# Designing a minibinder against a cupin domain

The target is a cupin domain-containing protein, a member of a family built around a small β-barrel. Its binding site combines strands and proline-bearing loops, which offer nonpolar surface and exposed backbone, with a short acidic helix flanked by basic residues.

Target sequence: MSNTTPISFQELPSRQTVPGMTGRFIHGEQHTLAYWEAEAGTVLPVHQHPHEQMTYVLSGTLEMELNGVKHTLQAHDVVVIPPHTPHGGYAVTACRLIDSFAPVREDYK

The starting binder has 87 residues and meets the target with three helices and a C-terminal tail.

Starting sequence: GLRDYLTEEERAELERKFRKFFAVFQRYEAAKAAGRPEEAARLRKEVNARFGEYVEVVQRALAKLSEEARRAVYRLLRERYGGFQVP

Folding the sequences together gives this model.
Amino acid sequence: MSNTTPISFQELPSRQTVPGMTGRFIHGEQHTLAYWEAEAGTVLPVHQHPHEQMTYVLSGTLEMELNGVKHTLQAHDVVVIPPHTPHGGYAVTACRLIDSFAPVREDYK
Amino acid sequence: GLRDYLTEEERAELERKFRKFFAVFQRYEAAKAAGRPEEAARLRKEVNARFGEYVEVVQRALAKLSEEARRAVYRLLRERYGGFQVP
């Protein structure tokens, strides 16, 4: 039986992954949610992974490159990034983001 | 280890790129701790560039690997080079 007790992201340990960016992670059986805080000027190098990703901007302005096409995302914008799709970003301002990954990001555990 | 998945050339290039990135990252962290915001800002540009070069090498090395091998390589890189990793 999975744990159903609510957990605050603020109670989870933060981890620096990209310089200028920290993440907090929670893993279900089929999904990972990541809460990110990125400083203005953070560069997310272009990369890809087998997981389908959804990126939701909680606050700030994020430039995102998807398959070589640039998009400007602002608070409450969301994008779906299919499996194996090259993507990267640049935090124009400080950003708070939620990423959803399916399947679970075992490499974050 | 990494030799199970990556060639000697790939491992050497990863090491070179990571060391260049990490050296400038340490200087950047020191400038922040010393309260030198102009120096930190200048170093941040170099940190971004060197990290991007490291990520590019990682992505190129992973491109030929199965999903299972990619997971193994990411775990080994975290153990060897810390938690520096793209989302």

All structures and outcomes here come from computational modelling, and none has been checked by experiment. Each round makes one or two replacements in the binder and compares the result with the reference, the best design up to that point.

## Helices 2 and 3

Round 1. What happens with Phe51→Leu and Glu67→Lys? In helix 2, Phe51 rests on target Val18, Pro19 and Pro45, while Glu67 in helix 3 touches target Pro50.

Prediction: Computed binding goes down, and the starting design remains the reference. The variant cannot be placed reliably on the target, so its contacts are unknown. Either the loss of the aromatic ring or the charge reversal could be responsible.

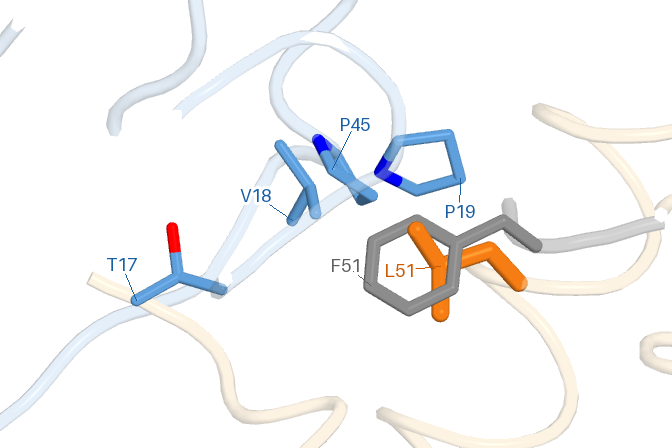
Phe51→Leu, with the old side chain in gray, the new one in orange, and target Thr17, Val18, Pro19 and Pro45 in blue. In every panel, a dashed line is a polar contact in that particular model; the description keeps to bonds found in a majority of the models.

Round 2. How does the design fare with Gly52→Ala and Arg71→Asp? Gly52 in helix 2 only grazes target Pro45, and Arg71 in helix 3 lies against target Glu106.

Prediction: This is a better predicted binder, and both replacements enter the reference. Ala52 settles onto target Pro45, Asp71 sits near the like-charged target Asp107, and binder Tyr28 gains a hydrogen bond to target Glu39. The added methyl group may fill a gap and steady the helix, but neither replacement can be credited separately.

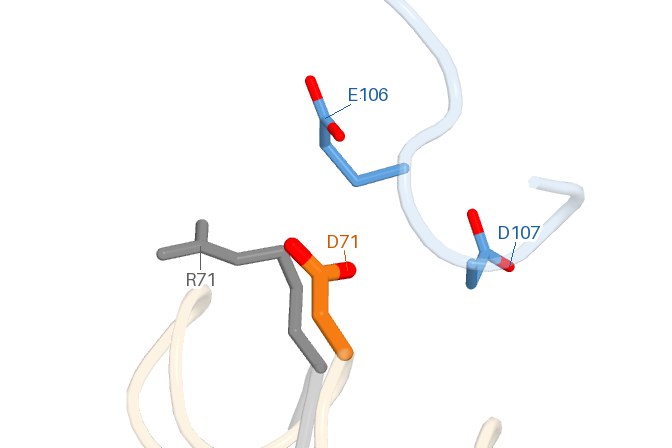
Arg71→Asp beside target Glu106 and Asp107.

## The tail tip and helix 3

Round 3. What follows from Asp71→Ala with Pro87→Phe? Asp71 is close to target Asp107. Pro87, at the tip of the tail, contacts target Trp36 and Leu44, and its backbone hydrogen-bonds to target His47.

Prediction: The pair makes a poorer predicted binder and is dropped. Ala71 hardly reaches target Asp107. Phe87 meets target Val18, Leu44 and His47, with its backbone bonding to target Arg105, while binder Val86 loses its backbone hydrogen bond to target Tyr108. The bulky ring may displace the tail, though the two effects are entangled.

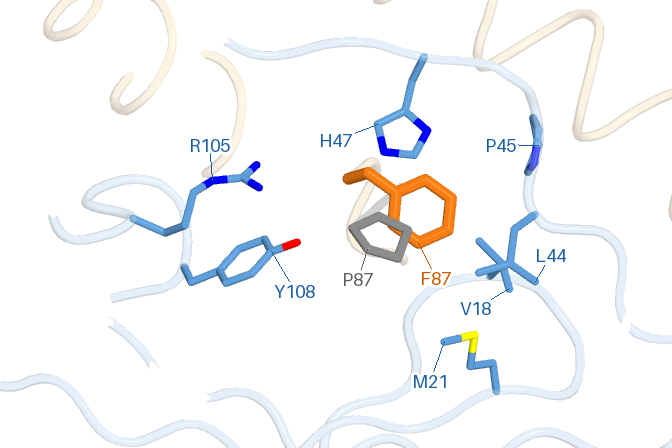
Pro87→Phe among target Val18, Leu44, His47, Arg105 and Tyr108.

Round 4. What does Pro87→Ile do alone? It replaces the same proline, next to target Trp36, Leu44 and His47.

Prediction: Computed binding is about the same, so the reference keeps proline. Ile87 touches target Thr17, Val18, Met21, Trp36 and Leu44, and its backbone bonds to target His47, Arg105 and Tyr108. Binder Val86, however, lets go of target Pro45 and Tyr108. Gains at one tail position may be offset at its neighbour.

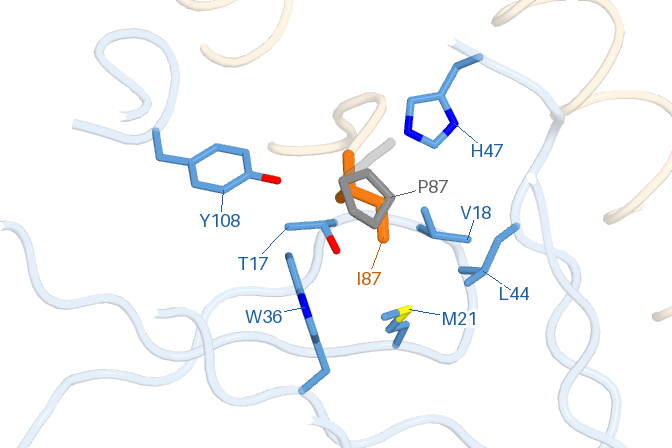
Pro87→Ile among target Thr17, Val18, Met21, Trp36, Leu44 and His47.

## Polar side chains along the helices

Round 5. What is the effect of Asn48→Trp and Gln59→Leu, both in helix 2? Asn48 touches target Val43 and hydrogen-bonds to the backbone of target Gly41. Gln59 leans on target His47 and bonds to the backbone of target Gln48.

Prediction: Computed binding goes down sharply, and neither replacement is kept. Trp48 retains the old contacts and adds target Val18, Pro19 and Thr42, but Leu59 merely brushes target Val46, and binder Ala52 leaves target Pro45. Leucine cannot supply glutamine's side-chain hydrogen bond, and tryptophan may wedge the helix away. Either could account for the fall.

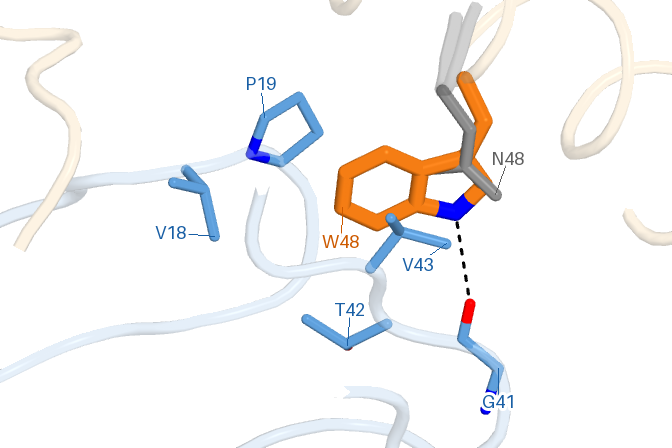
Asn48→Trp near target Val18, Pro19, Gly41, Thr42 and Val43.

Round 6. How does Tyr74→Lys affect the design? This helix 3 tyrosine lies against target Asp107.

Prediction: Computed binding goes up, and Lys74 joins the reference. It forms a salt bridge with target Asp107, despite the nearby positive charge of target Arg105. Binder Arg75 also engages target Asp107 and the backbone of Glu106, although binder Gln59 and Val86 give up contacts. A flexible cation probably suits this acidic helix better than an aromatic ring does.

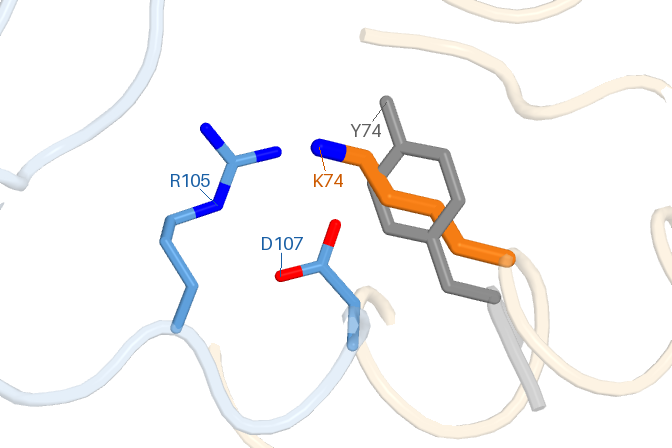
Tyr74→Lys beside target Arg105 and Asp107.

## The tail and neighbouring helix 3

Round 7. What comes of Phe84→Arg with Pro87→Arg? In the current reference, tail residue Phe84 covers target Gln16 and Pro19, and Pro87 touches target Leu44 and His47.

Prediction: The variant is a far poorer predicted binder and is set aside. No dependable arrangement of the complex emerges, so contacts cannot explain the result. Long, charged side chains may be hard to accommodate where nonpolar ones sat.

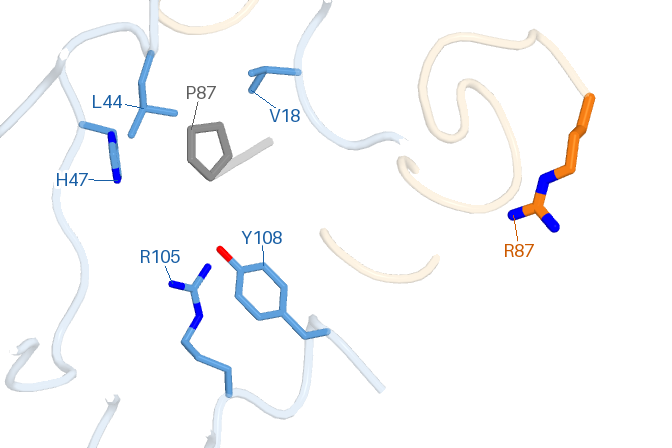
Pro87→Arg, overlaid on the earlier design's pose, with target Val18, Leu44, His47, Arg105 and Tyr108.

Round 8. What about Lys74→His with Phe84→Leu? Lys74 makes the salt bridge to target Asp107, and Phe84 spans target Gln16 and Pro19.

Prediction: A large drop in computed binding leaves the reference unchanged. His74 touches target Asp107 without a salt bridge, binder Arg75 loses its hold on the acidic helix, and Leu84 reaches target Gln16 but not Pro19. Both sites lose something, so this round cannot apportion the cost.

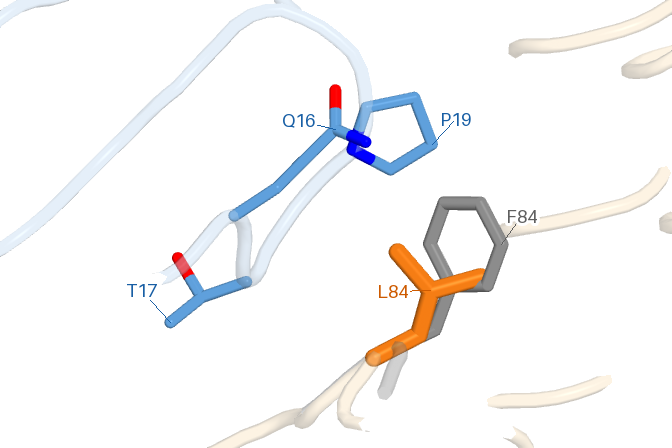
Phe84→Leu, from the paired replacement, near target Gln16, Thr17 and Pro19.

Round 9. What does Phe84→Leu do by itself? The ring over target Gln16 and Pro19 is replaced while binder Lys74 stays.

Prediction: This too is a far poorer predicted binder, and Phe84 is retained. Leu84 again keeps target Gln16 and misses Pro19, with no other contact changes. Aromatic rings pack well against proline, and losing that pairing is the likely cause. This replacement could by itself account for round 8.

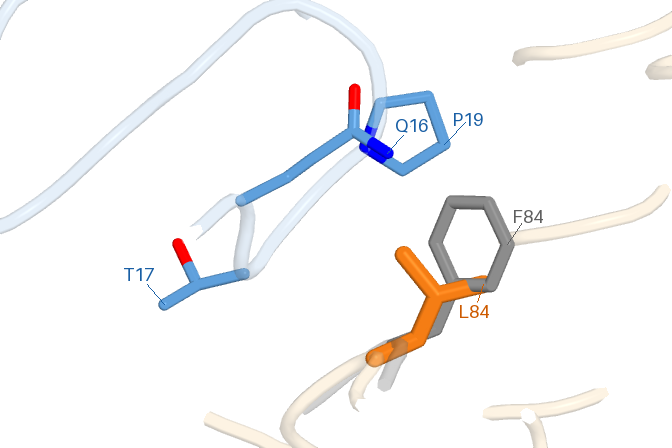
Phe84→Leu alone, near target Gln16, Thr17 and Pro19.

## The face of helix 2, with helix 3

Round 10. Where does Asn48→Val lead? Asn48 contacts target Val43 and hydrogen-bonds to the backbone of target Gly41.

Prediction: Computed binding holds roughly level, and the reference stands. Val48 still touches target Val43 but has no bond to Gly41. Binder Arg44 trades hydrogen bonds with target Pro19 and Thr42 for the backbone of Ala40. The asparagine's hydrogen bond appears dispensable.

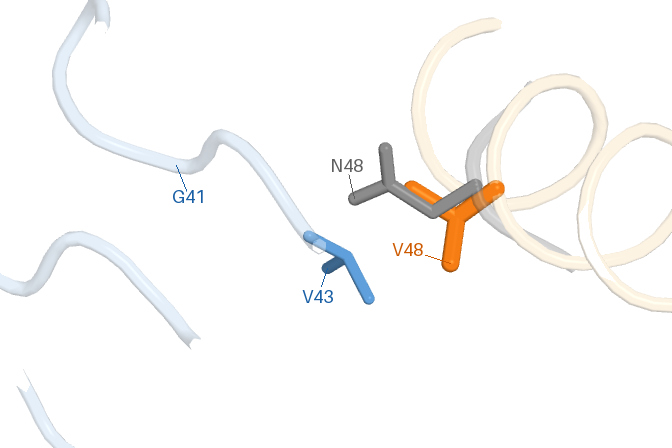
Asn48→Val beside target Gly41 and Val43.

Round 11. How do Phe51→Tyr and Arg75→Asn fare together? Phe51 sits on target Val18, Pro19 and Pro45. Arg75 in helix 3 touches target Asp107 and bonds to the backbone of target Glu106.

Prediction: They give a poorer predicted binder and are not carried forward. Tyr51 keeps the ring's contacts, whereas Asn75 scarcely reaches either acidic residue. Binder Arg78 loses its hydrogen bonds to the target backbone, and binder Lys32 loses a salt bridge to target Glu39. The shorter, neutral Asn75 may loosen helix 3, or the added hydroxyl may fit poorly on a nonpolar patch.

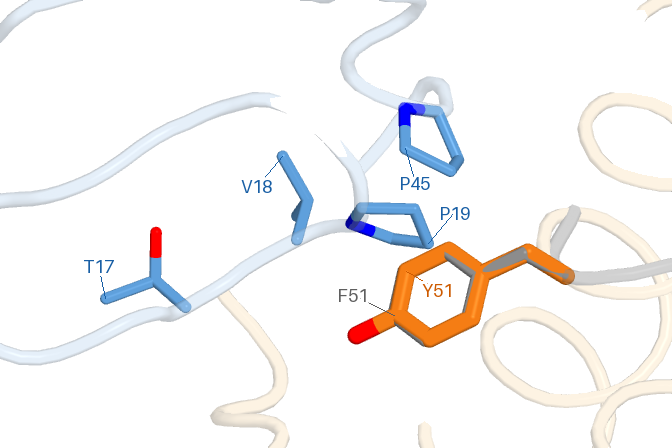
Phe51→Tyr against target Thr17, Val18, Pro19 and Pro45.

## Around the target strand from Arg15 to Val18

Round 12. What results from Gln85→Leu? This tail glutamine touches target Thr17 and Tyr108 and pairs backbone to backbone with Thr17.

Prediction: Computed binding goes down, so Gln85 stays. Leu85 preserves those interactions and adds contact with target Phe25, so the contacts do not explain the decline. A polar side chain may simply suit this spot better.

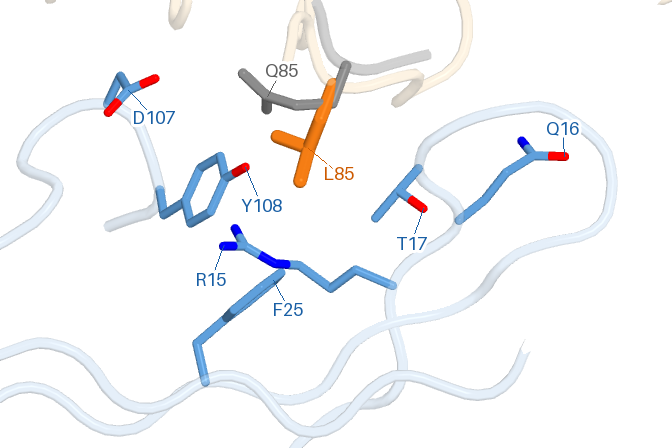
Gln85→Leu among target Thr17, Phe25, Asp107 and Tyr108.

Round 13. What happens with Arg78→Leu in helix 3? Arg78 lies against the like-charged target Arg15 and hydrogen-bonds to the backbone of target Asp107 and Lys109.

Prediction: Leucine makes a poorer predicted binder, and the reference keeps arginine. Leu78 only skims target Arg15, the hydrogen bonds disappear, and binder Phe84 slips off target Pro19. Arginine's anchoring seems to be worth more than relief from charge repulsion.

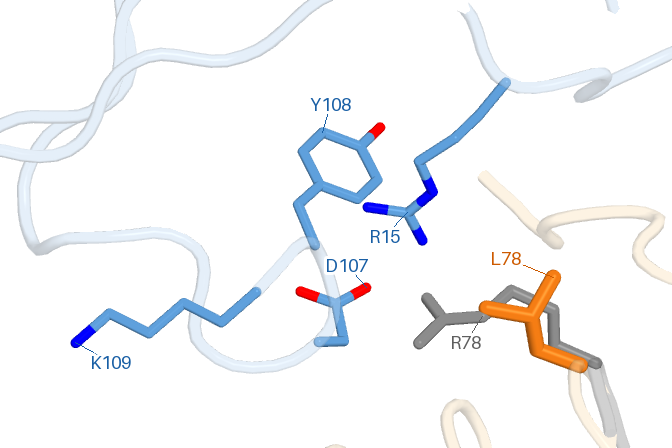
Arg78→Leu near target Arg15, Asp107, Tyr108 and Lys109.

Round 14. What is the effect of Phe51→His with Pro87→Leu? Phe51 covers target Val18, Pro19 and Pro45, and Pro87 meets target Leu44 and His47.

Prediction: There is little change in computed binding, and neither replacement is adopted. His51 keeps the same partners. Leu87 touches target Pro45 and His47, and its backbone bonds to target Arg105. Binder Val86 gains contacts while binder Ala52 and Glu67 lose theirs. Histidine's flat ring may stand in for phenylalanine, although opposing effects could also be cancelling.

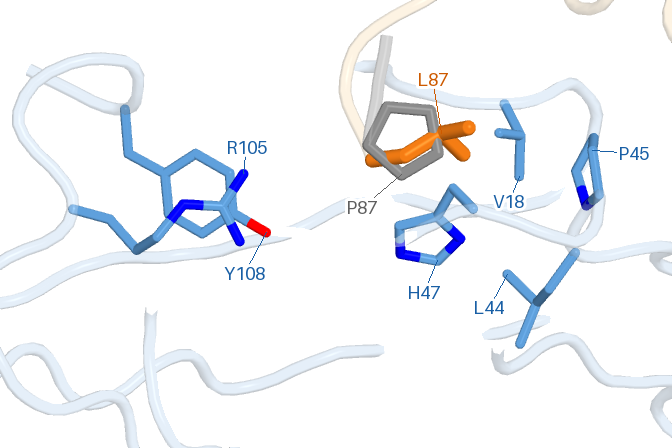
Pro87→Leu among target Leu44, Pro45, His47 and Arg105.

## The target's acidic helix and the strand at Gly41

Round 15. What does Asp71→Ala do alone? Asp71 now rests against target Glu106 and Asp107, with its negative charge close to that of Asp107.

Prediction: Computed binding goes up, and Ala71 becomes part of the reference. Alanine touches both target residues, although binder Arg75 loses its bond to the backbone of target Glu106. Removing an acid from an acidic surface probably relieves repulsion. In hindsight, this points to Phe87 as the liability in round 3, though the reference has since acquired Lys74.

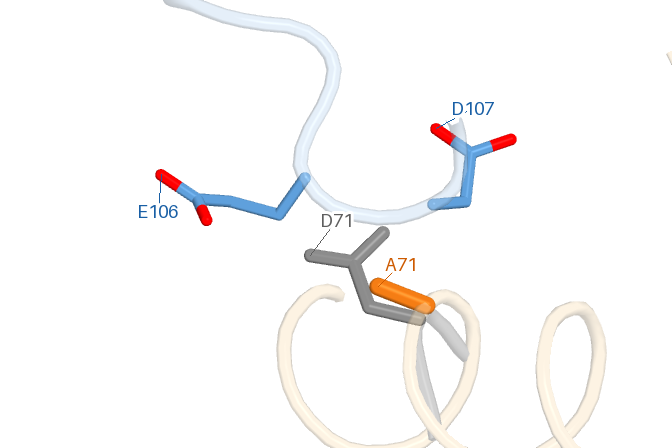
Asp71→Ala beside target Glu106 and Asp107.

Round 16. What follows from Asn48→Gln with Lys74→Tyr? Asn48 contacts target Val43 and the backbone of target Gly41. Lys74 lies near target Arg105 and touches Asp107, though the salt bridge is absent in this reference.

Prediction: The result is a poorer predicted binder, so both replacements are discarded. Gln48 keeps asparagine's contacts and Tyr74 touches target Asp107, while binder Arg44 and Pro87 shift partners. A cost for losing the positive charge would agree with round 6, but glutamine may contribute too.

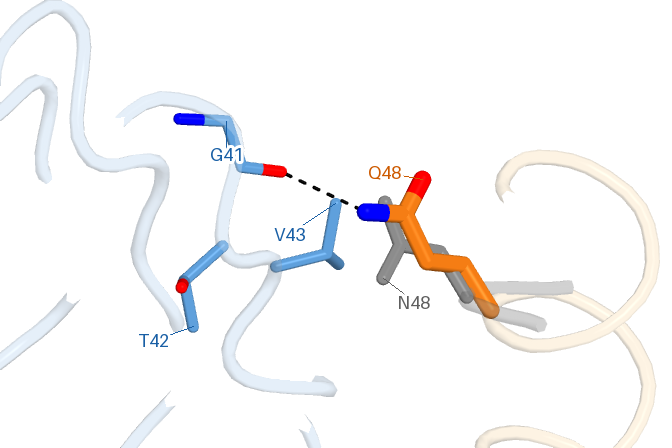
Asn48→Gln beside target Gly41, Thr42 and Val43.

## The whole interface

The best design overall is the reference from round 15, which differs from the start by Gly52→Ala, Arg71→Ala and Tyr74→Lys. It is a far better predicted binder than the starting design, and its interface is modelled with confidence.

Final sequence: GLRDYLTEEERAELERKFRKFFAVFQRYEAAKAAGRPEEAARLRKEVNARFAEYVEVVQRALAKLSEEARAAVKRLLRERYGGFQVP

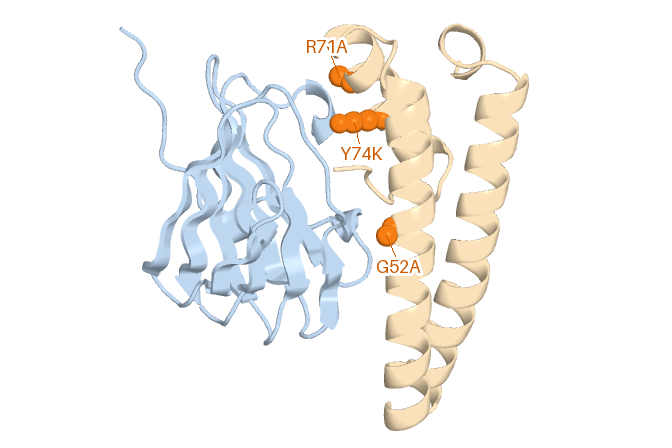
The final complex, with the target in pale blue, the binder in pale orange and the side chains that differ from the start as orange spheres.

## What this target wants from a binder

The predictions favor nonpolar cover for the target's prolines. Binder Phe21, Phe25, Val47, Phe51 and Phe84 gather around target Pro19, while binder Phe51, Ala52 and Val55 cover target Pro45. The case for an aromatic ring is clearest at binder position 84. A flat ring at 51 and alanine at 52 are supported only by paired replacements.

At the target's acidic helix, the predictions favor a small neutral residue at binder position 71, lysine at 74, and arginine at 78 to reach the target backbone. Binder Arg75 may help as well. In the binder's tail, glutamine is preferred to leucine at 85. Binder positions 48 and 87 have some latitude, accepting valine and isoleucine respectively with little change in computed binding.

The predictions argue against an acidic side chain beside target Asp107 and against leucine at binder positions 78, 84 and 85. Less certainly, because each was tested with another replacement, they discourage tryptophan at 48, leucine at 59, and phenylalanine or arginine at 87.